# Shaping a minibinder against Nodulation protein W

A phenylalanine sits on a strand of Nodulation protein W from Bradyrhizobium diazoefficiens, its large aromatic side chain directly following a negatively charged aspartate. Nearby are a glycine-containing loop and a helix bearing both hydrophobic and basic residues. This protein is our target, and the binder is a 63-residue design with three helices.

Target sequence: MTGRFDWRGQGGHTEASTKAIVFVVEDDISMRRSLTNLFRSVGLEVVAFGSAREMLQSTMPDVTSCLVLDVRLPGLSGLDYQTELARLNIHIPIIFITGHGDIPMTVRAMKGGAVDFLSKPFRDQELLDAVVAATERDRKRREAQRTVANLKSLFETLSPREQAVMKLVATGLMNKQVAAELGLAEITVKIYRGHVMKKMRARSLADLIRMSETLGISANHTEQTQV

Starting binder: SEEDKKFLKSFLKKLKKNPKDLTEEEKKRFLRIYYRKQGRKTSEKELKEALKEFDKYIKEEEQ

Here is the predicted structure of the unmutated complex.
């Protein structure tokens, strides 16, 4: 634990993925210390801030994480911070800590995308269970992002014609239909199709279709104009 | 509970996109979970008051 943490993933890290990081934003020093000790006692990495502004001035690392956030903070409120993270395209799962009588704040926080809330005082196990669930959700989200990024990288190795063939094949067209759409001979489509399968590392047509769905590509006929 | 987690996920999705589609039963269930996490037993009177507060919030967000 340190006051300042470099969130940028360091290139050249040969270690596997780092441990999940629990971010804590809590203005009460005693509570901040208690949460830090709790999370460290079960082997979690913790980075704690006394204010939302302090965390906003930090660089967010590309590692599995979650945020334990007090709804009531001096200065930038928990709701304002949640909104700011969304504006910055930061999708860390947020667990709010609430007090009695904070129903409107809690509802706003949950509407804004928080994944859980805990009332003060809370039991240690309730918080740990919430953190485990939140970090697992973030791990899955980051894995899905990496899958899309990898498929996008493979797709960009395709020539423009190969990309066009992939888009049409993904809609279920037969080689003859693809050939007609692109003004190519059927044999040429078969060759492009083989190249697409190889470059995309697709093991089957079904696999290629799934890749296309993941990438969000499809040759819609409404886009068809003169070539 | 796992039933509560599934409910909360669905509830939050509706709240974010179409809060007007939330039923009174869904709102009450959310509020019972909220009070349970506080370690409180909820009366129907308290639930009714909390529901009014919830509905005020929804109305304010439309403006």

Every structure and outcome here is computed, and none comes from an experiment. Each step makes one or more substitutions in the reference, meaning the best design so far, and is judged against it. Substitutions are always in the binder.

## 1. Position 50

Problem. The first substitution is A to G at position 50, in helix 3. What does removing one methyl group do?

Solution. Predicted binding is improved, and this design becomes the reference. The starting binder cannot be placed reliably on the target, whereas the variant settles into a position where G50 just grazes target I103. So faint a contact explains little. Glycine usually destabilizes a helix, but here its small size may let the binder approach the bulky isoleucine.

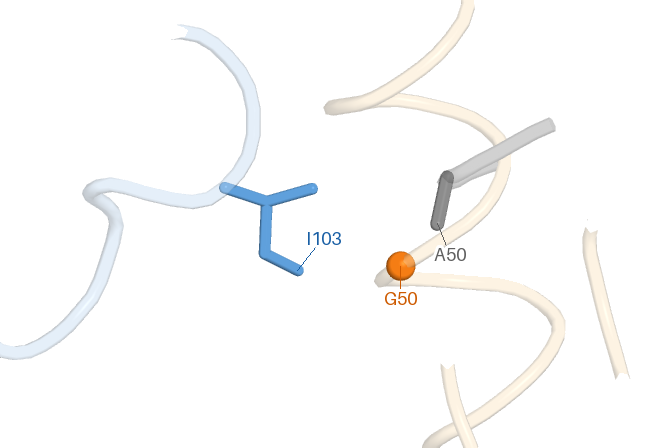
Close-up of A to G at position 50, with the old side chain in gray, the new residue in orange and target I103 in blue. Each close-up shows one of several predicted models, with close polar atoms joined by dashes; the text goes by what most predictions agree on, which may be fewer bonds.

## 2. Positions 5, 37 and 57

Problem. Combine K to R at position 5, K to R at position 37 and Y to F at position 57, one in each helix. How does this conservative set fare?

Solution. The variant is a poorer predicted binder, and the reference stays. In the reference, binder K5 has no stable partner, while K37 forms a salt bridge with target D116 and rests against target F117. Binder Y57 lies across target P104, V107 and R108 and hydrogen-bonds to target K111. The variant has no dependable placement, so its contacts cannot tell us which substitution is responsible.

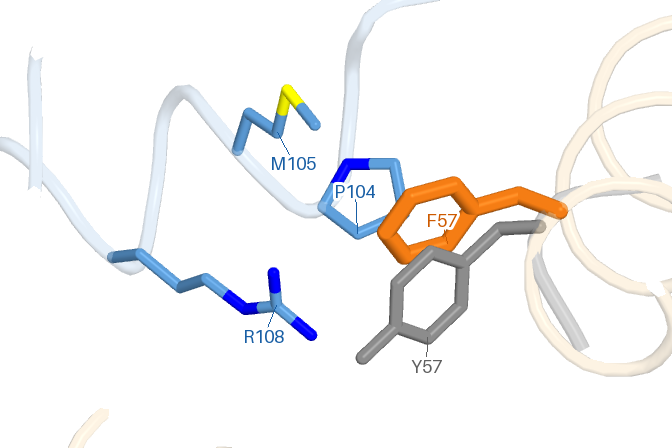
Y to F at position 57, with the old binder overlaid on the new pose and target P104, M105 and R108 drawn.

## 3. Position 57

Problem. What follows from Y to L at position 57 on its own?

Solution. This substitution is predicted to diminish binding and is dropped. With leucine, the binder no longer docks convincingly. Leucine is hydrophobic, but it is shorter than tyrosine and has neither ring nor hydroxyl. It probably cannot cover the same stretch of the target helix, from P104 to K111.

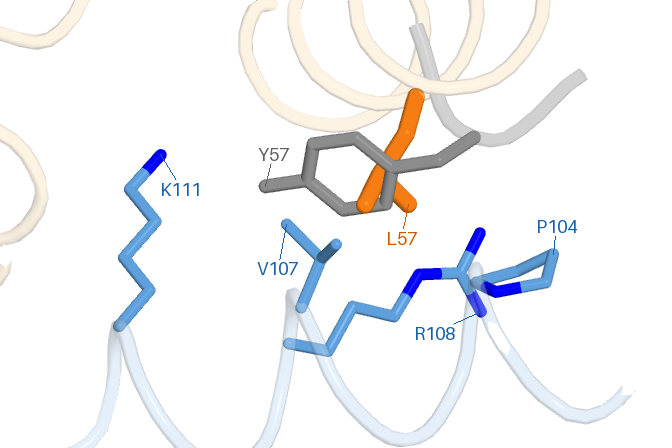
Y to L at position 57, shown with target P104, V107, R108 and K111.

## 4. Positions 33, 37 and 61

Problem. Take I to F at position 33 and K to R at position 37, both in helix 2, with E to R at position 61 in helix 3. What is the effect?

Solution. Predicted binding is reduced, so none is kept. Binder I33 has no lasting target contact in the reference, but E61 forms salt bridges with target R108 and K111. An arginine there would face like charges, a plausible reason why the variant's position becomes uncertain. The helix 2 substitutions could also contribute.

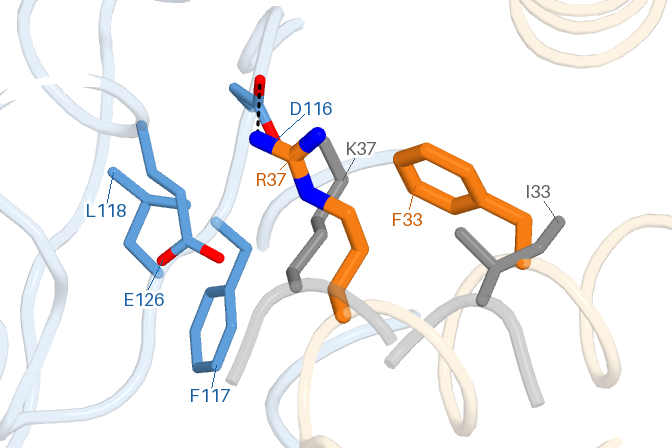
K to R at position 37 and I to F at position 33, shown with target D116, F117, L118 and E126.

## 5. Positions 39 and 57

Problem. How does the design respond to G to Y at position 39, in a loop, together with Y to Q at position 57?

Solution. It is a poorer predicted binder and is set aside. No trustworthy arrangement of the complex emerges. Glutamine replaces the ring lying on target P104 and V107 with a flexible polar group, which likely suits them less well. Binder G39 makes no consistent target contact, though replacing a loop glycine can strain the backbone. The two effects cannot be separated here.

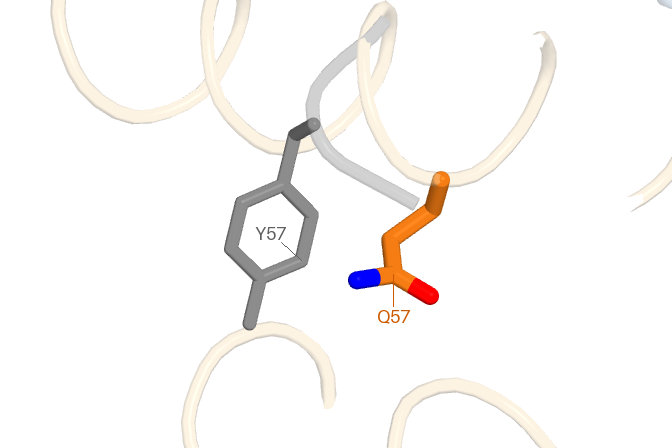
Y to Q at position 57, with the old binder superimposed on the new pose.

## 6. Positions 16 and 37

Problem. Two charges are reversed: K to E at position 16, in helix 1, and K to D at position 37. What happens?

Solution. The pair is predicted to diminish binding, and the reference holds. Binder K16 originally leans on target K111, so glutamate might seem a natural partner. Aspartate at position 37, however, would turn the salt bridge with target D116 into a repulsion. That is the likelier cause, although the variant is too uncertainly placed to confirm it.

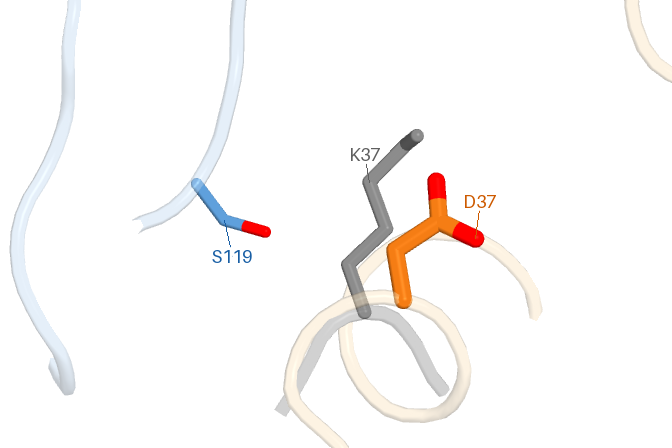
K to D at position 37, with the old binder overlaid on the new pose and target S119 drawn.

## 7. Positions 34 and 54

Problem. Consider Y to E at position 34, in helix 2, and F to R at position 54, in helix 3. Which way does the prediction move?

Solution. Predicted binding is reduced, and both substitutions are discarded. In the reference, binder Y34 nestles against target I103, T106 and F117, while binder F54 covers target V107. The variant finds no well-defined seat. Burying charged groups on this largely nonpolar surface is probably costly, though either substitution could dominate.

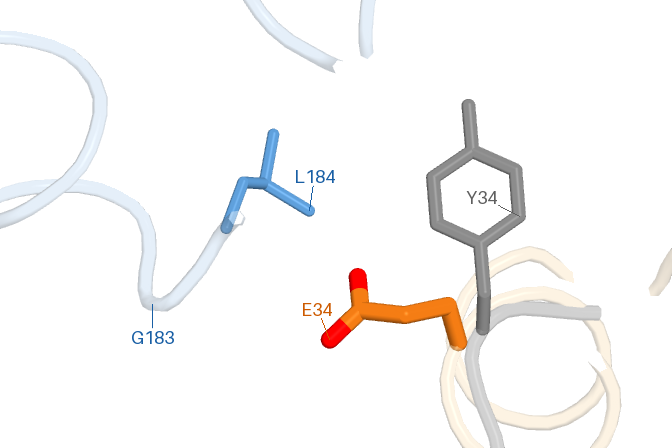
Y to E at position 34, with the old binder superimposed on the new pose and target G183 and L184 drawn.

## 8. Positions 12, 37 and 57

Problem. L to A at position 12, in helix 1, accompanies K to R at position 37 and Y to F at position 57. How does this set compare with the reference?

Solution. It gives a better predicted binder, and all three substitutions join G50 in the new reference. Binder A12 touches target M110 as leucine did. R37 keeps the salt bridge to target D116 and the contact with target F117, and adds a hydrogen bond to the F117 backbone. F57 gives up the hydrogen bond to target K111 but still covers target P104, V107 and R108. Binder F30 also gains a contact with target T106.

R37 and F57 both appear in step 2 with the opposite outcome, so the surrounding sequence matters, and no single substitution earns the credit.

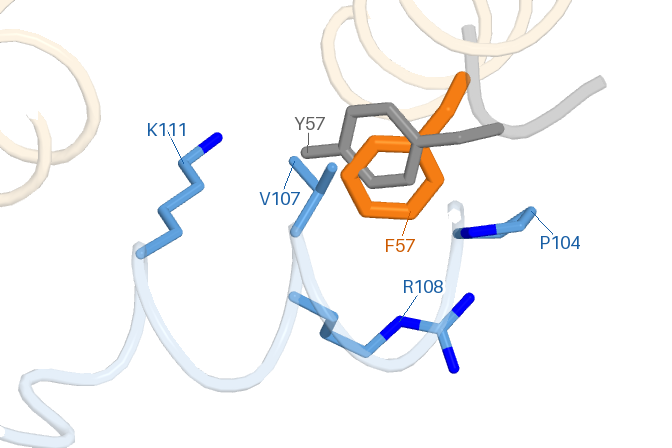
Y to F at position 57, shown with target P104, V107, R108 and K111.

## 9. Positions 30 and 37

Problem. Within helix 2, what comes of F to V at position 30 plus R to Q at position 37?

Solution. Predicted binding is sharply reduced, and the reference is retained. Binder F30 spans target T106, V107 and F117, a reach that valine probably lacks. Glutamine at position 37 can donate hydrogen bonds but has no charge to pair with target D116. The variant has no reliable binding mode, perhaps because packing and charge pairing suffer together.

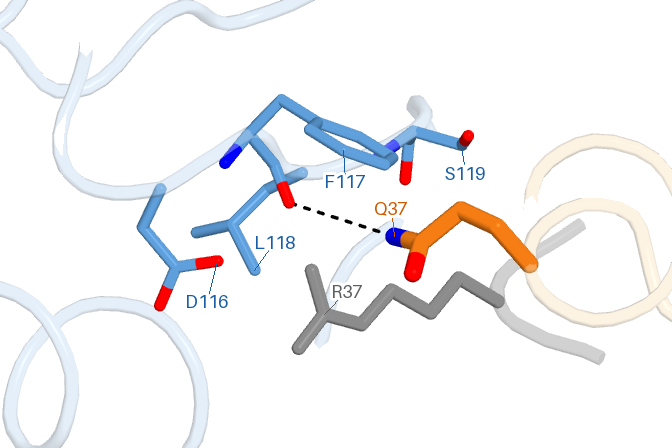
R to Q at position 37, shown with target D116, F117, L118 and S119.

## 10. Position 57

Problem. What does F to M at position 57 do by itself?

Solution. Predicted binding is essentially unchanged, and the reference keeps F57. Methionine meets the same target residues, P104, V107 and R108. Elsewhere, binder R40 gains packing and a hydrogen bond with target H100, and binder E61 settles against target R108, without clear benefit. A ring therefore seems dispensable here. Methionine's long, flexible chain may reach where leucine does not, although step 3 uses a different reference.

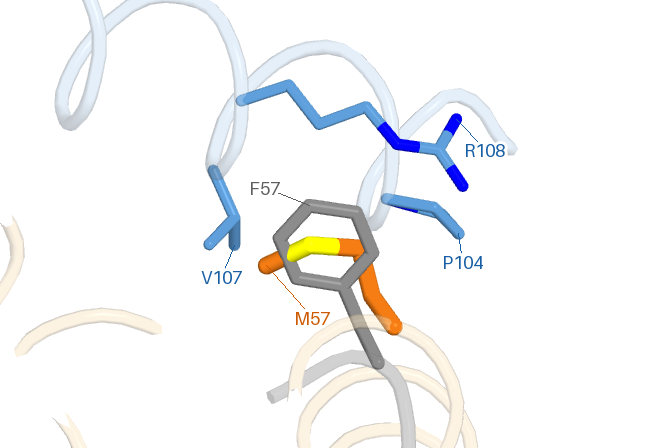
F to M at position 57, shown with target P104, V107 and R108.

## 11. Positions 5 and 31

Problem. Pair K to R at position 5 with L to I at position 31, in helix 2. What is the result?

Solution. The pair is predicted to boost binding greatly and is carried into the new reference. Binder K5 only brushes target D116, D129 and A133, whereas R5 forms a salt bridge with D116 and lies against D129. Position 31 contacts target I103 both before and after. The gain comes even though binder F57 leaves target P104 and binder E61 loses its salt bridge to target R108.

The new charge pair is the most visible explanation, but I31 may share the credit. All the substitutions of step 2 are now present, this time alongside A12 and I31.

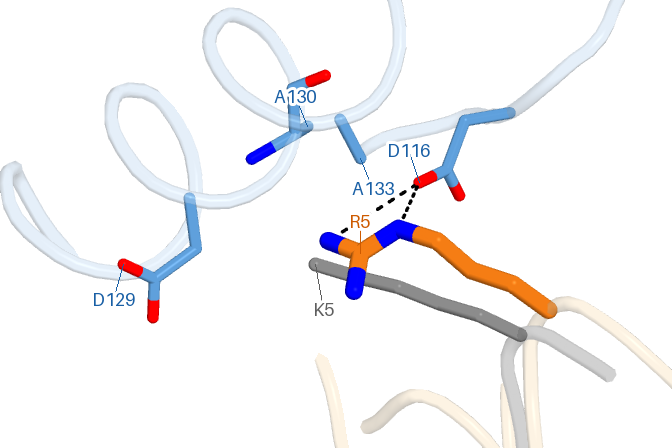
K to R at position 5, shown with target D116, D129, A130 and A133.

## 12. Position 50

Problem. How does G to V at position 50 affect the design?

Solution. The result is a poorer predicted binder, so glycine stays. Valine, like glycine, only skims target I103, but contacts shift elsewhere. Binder Y34 trades hydrogen bonds to the backbone of target G99 and D102 for bonding to that of I103, and binder L15 leaves target M110. Binder F57 regains target P104, and E61 again pairs with target R108.

These mixed changes give no clear cause. Since glycine outperforms both alanine and valine, a side chain here may interfere with how the binder sits.

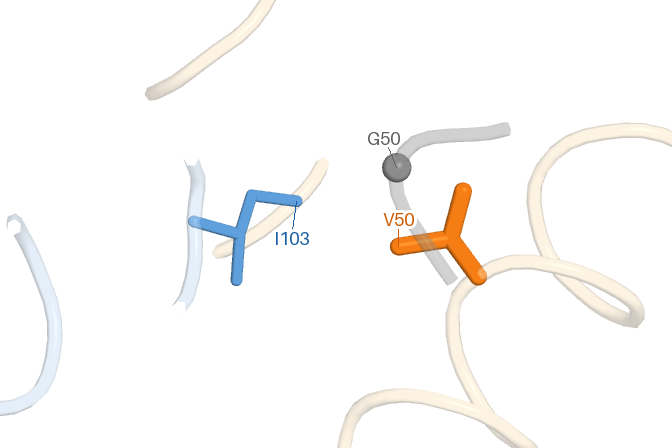
G to V at position 50, shown with target I103.

## 13. Position 54

Problem. What is the consequence of F to V at position 54?

Solution. Predicted binding stays about the same, and F54 remains in the reference. The phenylalanine rests on target V107, while valine scarcely reaches target I103 and V107. Binder Y34 loses its hydrogen bonds to the backbone of target G99 and D102 but gains packing against G101, and binder R37 gains a backbone hydrogen bond with target S119.

The ring at position 54 thus appears optional. This suggests that step 7 reflects the loss of Y34 or the added charges.

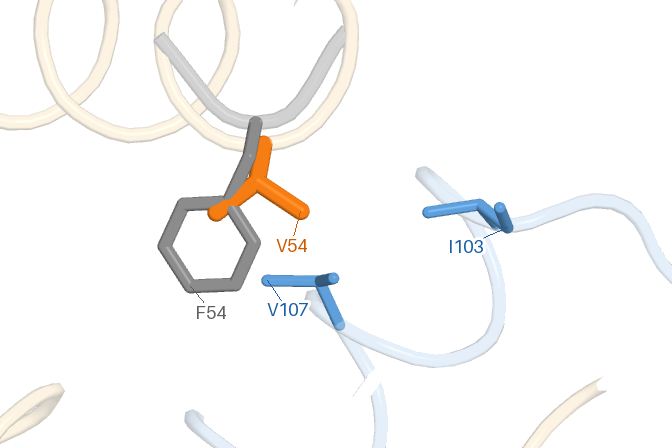
F to V at position 54, with the old binder overlaid on the new pose and target I103 and V107 drawn.

## 14. Positions 5, 16 and 57

Problem. Combine R to V at position 5, K to D at position 16 and F to M at position 57. How does the variant fare?

Solution. It is a far poorer predicted binder and is not adopted. V5 hardly reaches target D116, giving up both the salt bridge and the contact with target D129. Position 16 stays at the fringe of target K111. M57 keeps target V107 and R108 and exchanges K111 for P104. Binder L15 loses target V107, and new contacts from binder Y34 to target S119 and from binder Q38 to target G99 and H100 do not compensate.

Because M57 is neutral in step 10 and position 16 is peripheral, losing R5 is the likeliest cause, though it is not tested alone.

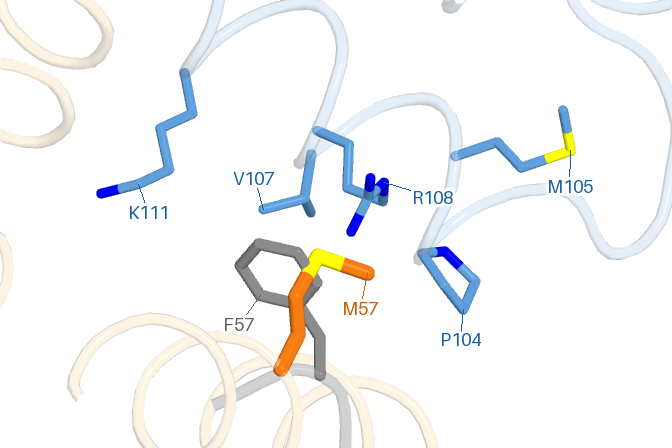
F to M at position 57, shown with target P104, M105, V107, R108 and K111.

## The resulting design

The overall best is the reference from step 11. It is a far better predicted binder than the start, with a moderately confident modelled interface, and it carries the new residues R5, A12, I31, R37, G50 and F57.

Final binder: SEEDRKFLKSFAKKLKKNPKDLTEEEKKRFIRIYYRRQGRKTSEKELKEGLKEFDKFIKEEEQ

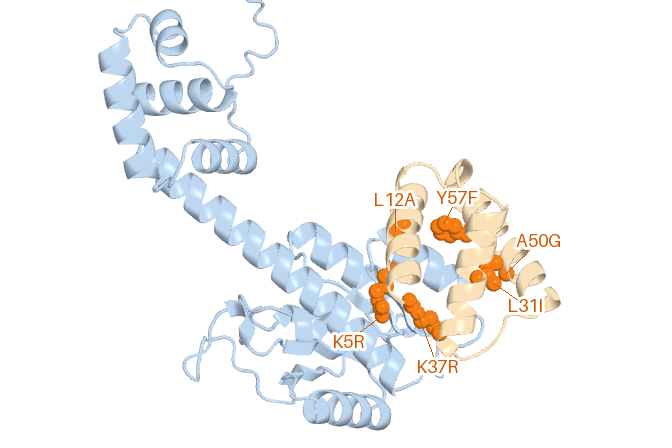
The whole final complex, with the target in pale blue, the binder in pale orange and side chains that differ from the start as orange spheres.

## What this target wants

The predictions favor positive charge around target D116, supplied by arginines at binder positions 5 and 37, although their benefit appears only in combination with other substitutions. Across the site, they favor glutamates at binder positions 60 and 61, facing target R108 and K111.

Between these charged edges, the modelled interface is mostly hydrophobic. Binder F30 and Y34 lay aromatic rings against target T106 and F117, and Y34 also hydrogen-bonds to the backbone of the target loop. Binder I31 and Y35 cover target I103, while L8, A12 and L15 gather around target M110. Binder position 57 suits a long or aromatic hydrophobic side chain such as phenylalanine or methionine, position 54 tolerates valine, and position 50 does best with glycine.

The predictions argue against alanine or valine at position 50 and leucine at 57. With less certainty, because these substitutions come in groups, they also disfavor removing the positive charge at 5 or 37, reversing the charge at 61, shrinking F30, or putting charged or strongly polar side chains at 34, 54 and 57.